Recognition of a DUF4258 domain protein by a nanobody

The surface covered by this nanobody combined strands, loops and the edge of a helix on a DUF4258 domain-containing protein from Hyphomicrobiales.

Target sequence: MSNILRRVQTLVRSGDYIVSRHGFRELAADDIVAEEALGGIEAAFVVEEYLESRKEPSVLVLQYDRGGRPIHVMWGVPRNAGRPAILVTAYRPAPERWSNDFKRRLK

Starting nanobody sequence: QVQLQESGGGLVQAGGSLRLSCAASGTTDSIIWSGWYRQAPGKERELVAGINDGGRTNYADSVKGRFTISRDNAKNTVYLQMNSLKPEDTAVYYCAVLEDQGSRDGGFDFYWGQGTQVTVSS

This is the structural model for those sequences.
């Protein structure tokens, strides 16, 4: 299991998270129920990790809603502080930009 | 960009109180979360208290009931009221904010203040 994903799961479980304004707008735009994005983290699959950039560490994960439709959620964790977790964005992945299982970015 | 200036630290006897202030300047309307961290020598920096733009607060267990975070949006200032101080609270206290510029590449910006020393004597 990814170290950053494990950290995010712990933080969300304990209520140590925030949703960014961009993340909130993206949830609404794609009709993603916020509770499903938060609760689904426990069964999430890592799609990409962003650990070495100048920006704060983050992870893109794959979840599914109650209807079985895919959701991508991006979580960040501040470097050197370890909390809170930040829901940076969430969206329904486009089939033309992602593999059939939504785990790999297409070129 | 956001710049942060802490004030209010100092030397205080155990059982005393201090109020820390963190004034933000720059693109302050993009701030969605503010917090206070502390770091004692030889220890990792830890979150003490946080507050989001909706007013929801979060505290470390070691300070619950003694410390209160609050925000004055008109002054772009976050406060930490520290009561019933203990020698274990001795640390450099850092203000931090999360700025949300709407970046789609997973970007958020996390800014730190320079820190203010709090020393609690027995």
């Amino acid at each position: 299991m990814s170290n950053i994903l494990r950290r995010v799961q712990t933080l969300v479980r304990s209520g140590d998270y925030i949703v960014s304004r961009h993340g909130f707008r993206e949830l609404a735009a794609d009709d993603i129920v916020a509770e499903e994005a938060l609760g689904g983290i426990e069964a999430a699959f890592v799609v990409e990790e962003y650990l070495e950039s100048r920006k704060e560490p983050s992870v893109l994960v794959l979840q599914y809603d109650r209807g079985g439709r895919p959701i991508h959620v991006m979580w960040g964790v501040p470097r050197n502080a370890g909390r809170p977790a930040i829901l940076v964005t969430a969206y329904r992945p486009a089939p033309e930009r992602w593999s059939n299982d939504f785990k790999r970015r297409l070129k | 960009q956001v710049q942060l200036q802490e004030s209010g630290g100092g030397l205080v006897q155990a059982g005393g109180s201090l109020r820390l202030s963190c004034a933000a300047s720059g693109t302050t309307d993009s701030i969605i979360w503010s917090g206070w961290y502390r770091q004692a020598p030889g220890k990792e920096r830890e979150l003490v208290a946080g507050i989001n733009d909706g007013g929801r607060t979060n505290y470390a267990d070691s300070v619950k009931g003694r410390f209160t975070i609050s925000r004055d949006n008109a002054k772009n200032t976050v406060y930490l009221q520290m009561n019933s101080l203990k020698p274990e609270d001795t640390a450099v206290y850092y203000c931090a904010v999360l700025e949300d510029q709407g970046s789609r590449d997973g970007g958020f910006d996390f800014y730190w203040g320079q820190g203010t020393q709090v020393t609690v004597s027995s």

The target's strands presented the nonpolar side chains of Ile18, Ile86 and Val88, with Pro78 and Pro84 in loops nearby, while the helix offered Arg21 and His22. All structures and effects on binding described here were computed, not measured in a laboratory. Each mutant was compared with the parent sequence, the best design up to that point. Residues are numbered sequentially along each chain, without an antibody numbering scheme.

1. Asp100 to Gly altered a residue of the binder's CDR3 loop that lay against target Arg21 and hydrogen-bonded to the backbone of Arg21 and His22. The mutation was predicted to be severely damaging, and no reliable binding arrangement emerged. Glycine has no carboxylate to accept such bonds, so the loop probably lost an anchor.

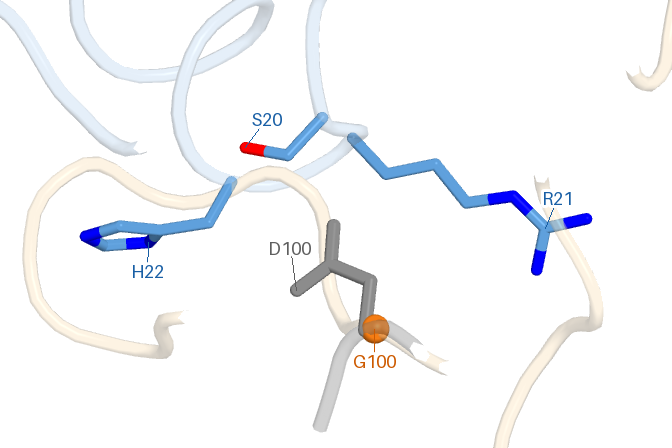
Asp100 to Gly near Ser20, Arg21 and His22, with the old side chain gray, the new one orange and target residues blue, as in all close-ups. Here and below, any dashes link polar atoms that lie close in one sampled model; some don't hold up in repeat predictions, and the text doesn't count them.

2. Phe108 to Lys replaced a CDR3 ring that rested on target Glu56, Gly76, Ile86 and Val88. Here the prediction was for heavy damage, with no dependable placement of the nanobody. Despite the nearby glutamate, this largely nonpolar patch was presumably a poor place to bury a charge.

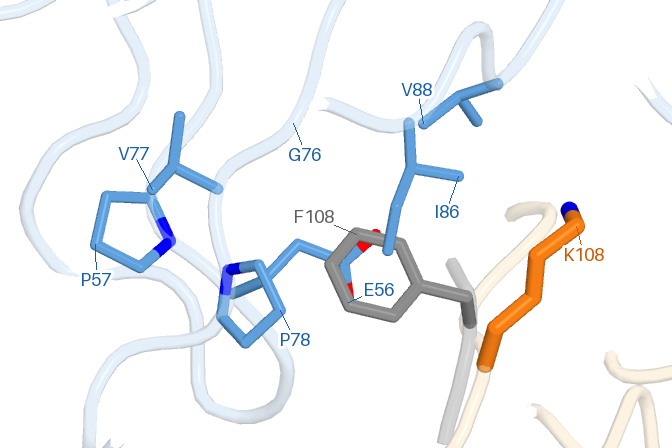
Phe108 to Lys beside target Glu56, Gly76, Ile86 and Val88.

3. Gly106 to Ile added bulk at a CDR3 position that only grazed target Val88. It was predicted to be tolerated, with no real gain, and was not kept. Isoleucine merely brushed target Ser58 and Val88, apparently burying too little surface to matter.

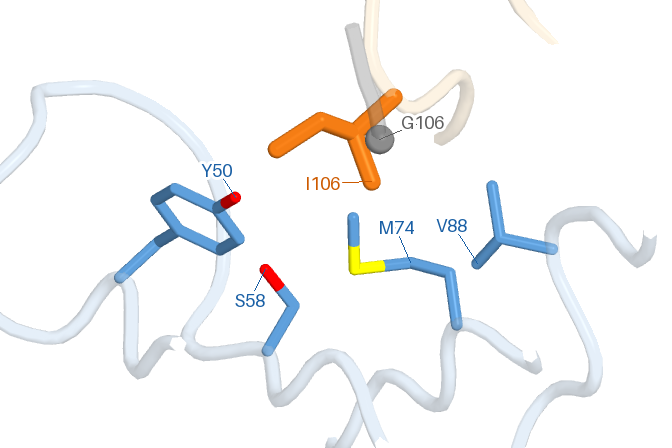
Gly106 to Ile with target Tyr50, Ser58, Met74 and Val88.

4. Trp33 to Val shrank a CDR1 side chain that lay on target Ile18 and Pro84. This proved very damaging in the prediction, which left the complex ill defined. Valine is also hydrophobic, but probably could not cover the same area as the indole ring.

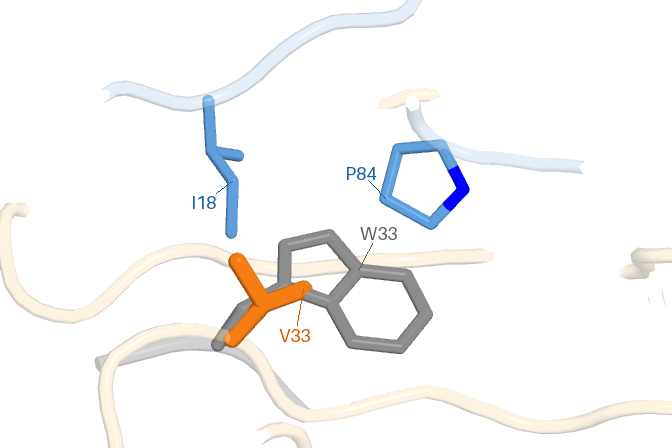
Trp33 to Val next to target Ile18 and Pro84.

5. Phe110 to Trp enlarged the CDR3 ring that sat against target Pro78. The mutant was predicted to be damaging, though less so than the earlier losses. Its position on the target was uncertain, and the larger ring may have crowded the space beside the proline.

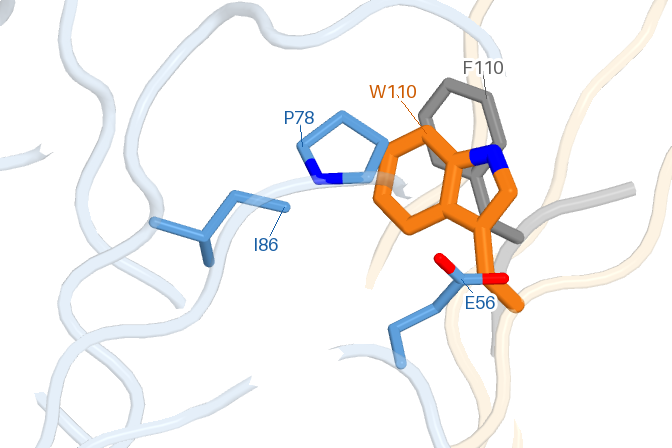
Phe110 to Trp among target Glu56, Pro78 and Ile86.

6. Asp53 to Glu lengthened a CDR2 residue that formed a salt bridge with target Arg21. The mutation was predicted to be advantageous and entered the parent sequence. The salt bridge persisted, although the backbone of binder Ile31 lost its hydrogen bond to Arg21. The extra methylene may have let the charges meet at a more comfortable angle.

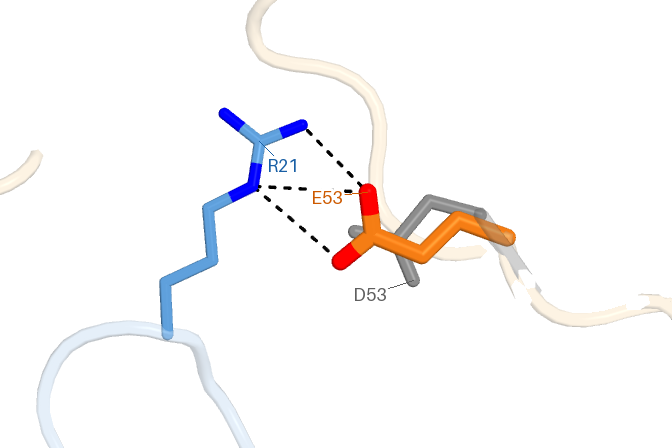
Asp53 to Glu facing target Arg21.

7. Ser30 to Asn changed a CDR1 residue that had only marginal contact with target Arg21. An advantage was predicted, and Asn30 joined Glu53 in the parent sequence. Asparagine hydrogen-bonded to Arg21, while binder Leu98 gained contact with target Pro84. The longer amide probably reached a partner that the serine hydroxyl could not engage well.

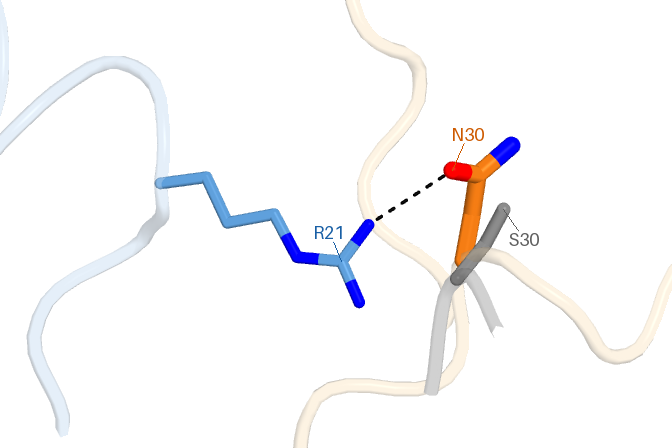
Ser30 to Asn alongside target Arg21.

8. Gly106 to Ser put a small polar group at the CDR3 position that skimmed target Val88. Predicted to be tolerated but essentially neutral, it left the parent sequence unchanged. Serine made no lasting contact with the target. Together with the isoleucine mutant, this suggested a position at the margin of the interface.

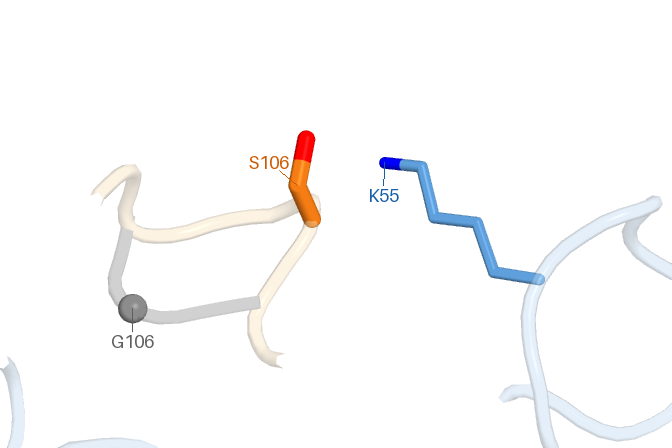
Gly106 to Ser in the vicinity of target Lys55.

9. Glu53 to Asp shortened the CDR2 partner of target Arg21 again, now with Asn30 present. The reversal was predicted to be damaging, so glutamate stayed. Aspartate kept the salt bridge, and binder Ile31 regained its backbone bond to Arg21. Binder Phe110 also met target Glu56, while Leu98 left target Pro84. These contacts did not explain the decline, but glutamate had now been favored in two backgrounds.

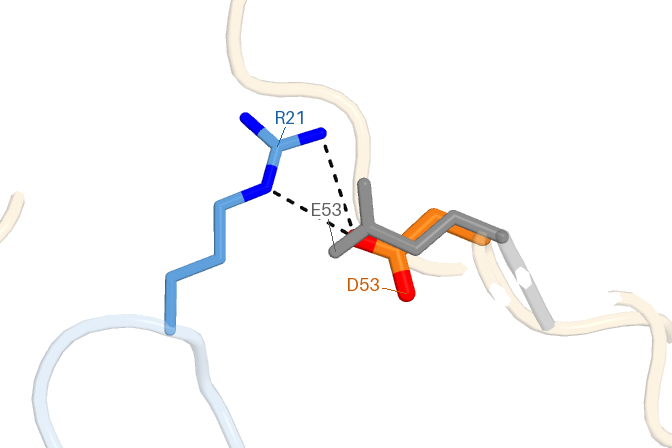
Glu53 to Asp opposite target Arg21.

10. Asp29 to Gly removed the side chain of a CDR1 residue whose backbone hydrogen-bonded to target Arg21. Severe damage was predicted, and the nanobody found no convincing position. Because glycine retains the backbone groups, the explanation was probably indirect: a floppier loop, or less negative charge near the arginine.

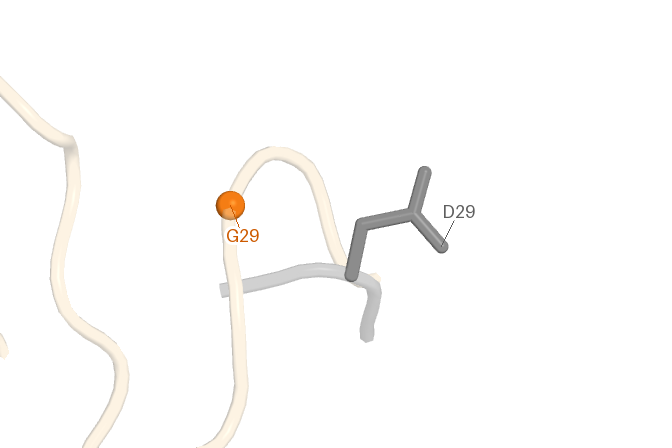
Asp29 to Gly, with no target residue close enough to be drawn.

11. Asp100 to Glu extended the CDR3 acid, which in the current parent sequence was hydrogen-bonded only to the backbone of target Arg21. This mutation was predicted to be advantageous and was carried forward. Glutamate bonded to the backbone of both Arg21 and His22 and lay against Ser20 and Arg21. Binder Phe108 traded target Gly76 for Ser20, and Leu98 lost target Pro84. The longer reach likely seated the carboxylate better at the helix edge, where backbone NH groups are often free to donate hydrogen bonds.

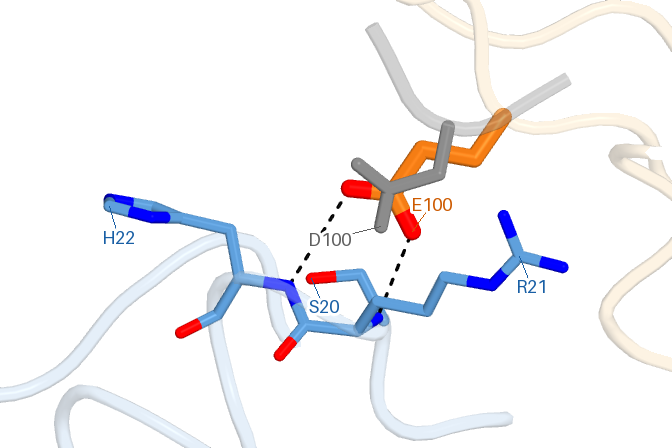
Asp100 to Glu beside target Ser20, Arg21 and His22.

12. Trp33 to Ile placed a branched aliphatic residue where the CDR1 indole rested on target Ile18. The computed effect was strongly damaging, with no trustworthy model of the complex. As with valine, hydrophobicity alone seemed insufficient without the breadth of the ring.

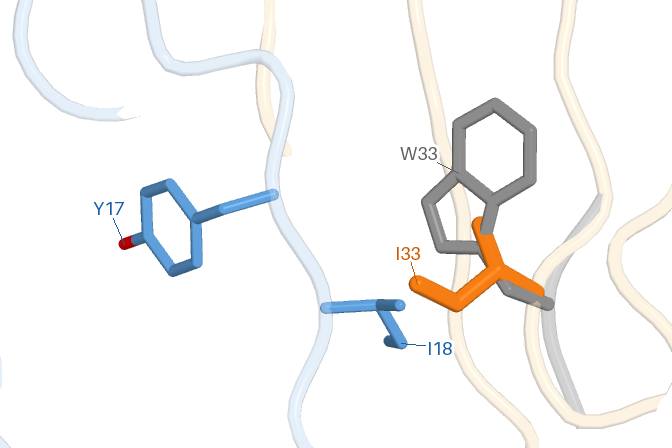
Trp33 to Ile near target Tyr17 and Ile18.

13. Glu100 to Leu put a nonpolar residue in place of the CDR3 acid that touched target Ser20 and bonded to the backbone of Arg21 and His22. The mutant was predicted to be highly damaging and had no well-defined docking. Leucine offered bulk but no side-chain acceptor, which pointed to the carboxylate as the important feature.

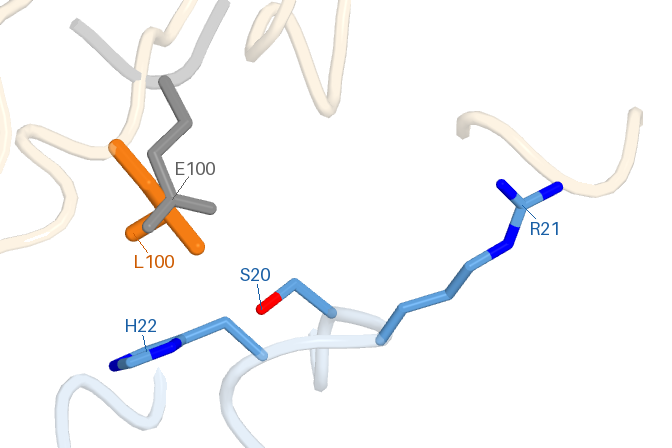
Glu100 to Leu with target Ser20, Arg21 and His22.

14. Leu98 to Gly stripped away a CDR3 side chain that nestled against target Ile18 and Ile86. It was predicted to be damaging. Glycine held no consistent contact, and the nanobody shifted. Binder Phe108 moved from target Ser20 and Val88 to Gly76, Val77 and Pro78, while binder Ile32 came off Arg21. The rearrangement apparently could not compensate for uncovering the two isoleucines.

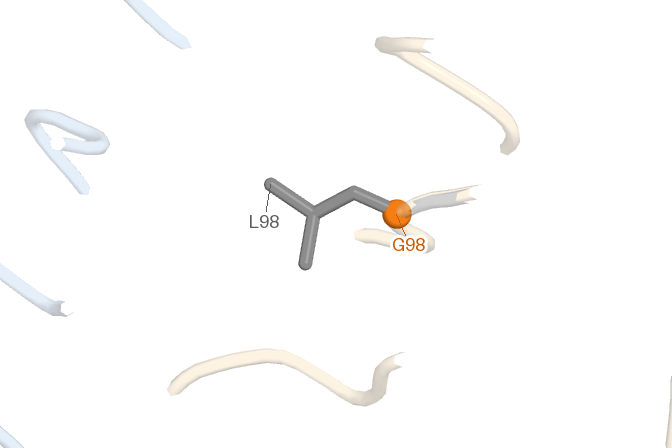
Leu98 to Gly, with no target residue within drawing range.

15. Leu98 to Lys introduced a charge at the same CDR3 contact with target Ile18 and Ile86. The predicted damage was large, and the binding arrangement could not be placed with confidence. An ammonium group among hydrocarbon side chains would probably shed water without gaining a polar partner.

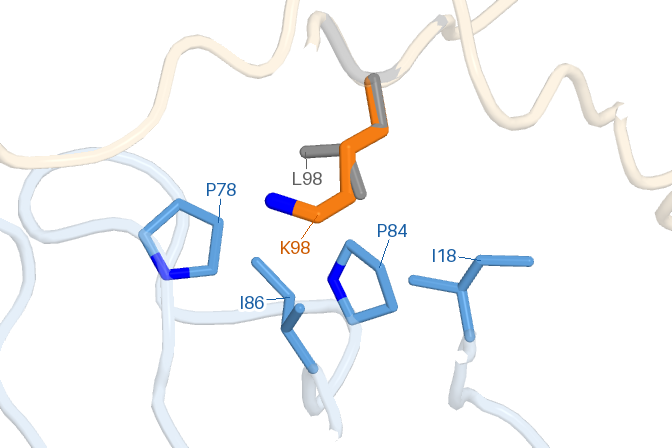
Leu98 to Lys amid target Ile18, Pro78, Pro84 and Ile86.

16. Glu100 to Gly deleted the CDR3 side chain that engaged target Ser20, Arg21 and His22. In the prediction this was severely damaging, and no credible complex resulted. The gains at binder positions 30 and 53 evidently could not make up for a missing acid here.

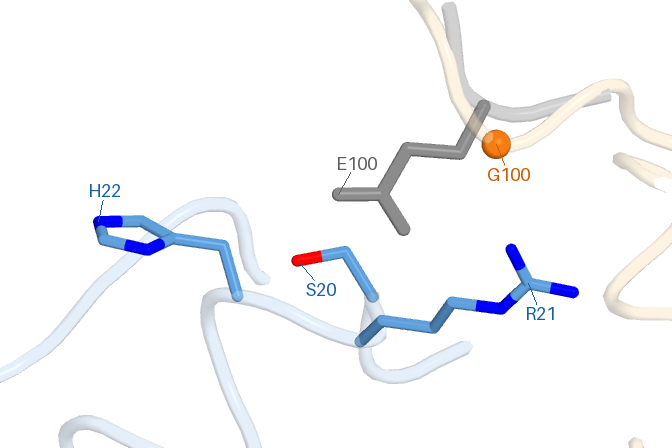
Glu100 to Gly by target Ser20, Arg21 and His22.

17. Leu98 to Val trimmed one carbon from the CDR3 residue lying on target Ile18 and Ile86. The mutation was predicted to be strongly advantageous and was adopted. Valine kept both contacts, while binder Phe108 left target Ser20 and gained Gly76, Val77 and Pro78. Glycine had allowed the same gains, but with valine Phe108 also held on to Val88. Valine was probably small enough to let the ring settle, yet large enough to cover the isoleucines.

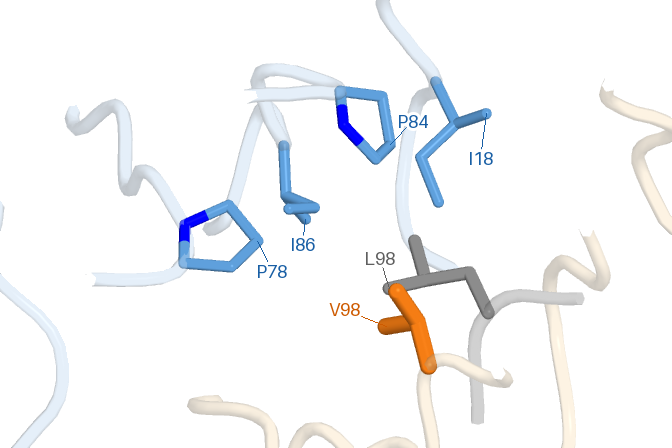
Leu98 to Val among target Ile18, Pro78, Pro84 and Ile86.

The best design carried Ser30 to Asn, Asp53 to Glu, Leu98 to Val and Asp100 to Glu. It was predicted to bind far better than the starting nanobody, with a confidently modelled interface.

Final nanobody sequence: QVQLQESGGGLVQAGGSLRLSCAASGTTDNIIWSGWYRQAPGKERELVAGINEGGRTNYADSVKGRFTISRDNAKNTVYLQMNSLKPEDTAVYYCAVVEEQGSRDGGFDFYWGQGTQVTVSS

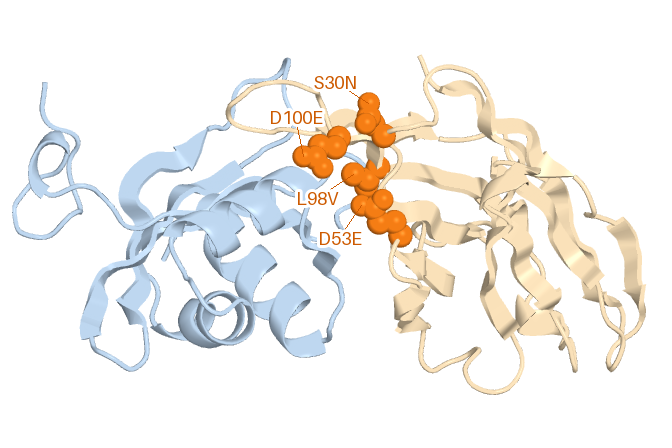
The whole final complex, with the target pale blue, the binder pale orange and side chains that differ from the start as orange spheres.

The predictions favored a binder that surrounded target Arg21 with acidic and polar groups. Glutamate was preferred to aspartate both at binder position 53, for the salt bridge, and at position 100, for bonds to the backbone of Arg21 and His22. Asn30 added a hydrogen bond, and Asp29 was best retained.

On the target's nonpolar face, the predictions favored closely fitted hydrophobic residues: Trp33 over Ile18 and Pro84, a compact Val98 against Ile18 and Ile86, Phe108 across Gly76 to Pro78 and onto Ile86 and Val88, and Phe110 on Pro78. Binder Ile32, Tyr37, Leu47, Arg56, Asn58, Arg104 and Trp112 also met the target but were never varied, and position 106 was indifferent to both replacements tried. The changes to avoid, by these predictions, were loss of the acid at 100, glycine at 29 or 98, lysine at 98 or 108, a smaller aliphatic residue at 33, and tryptophan at 110.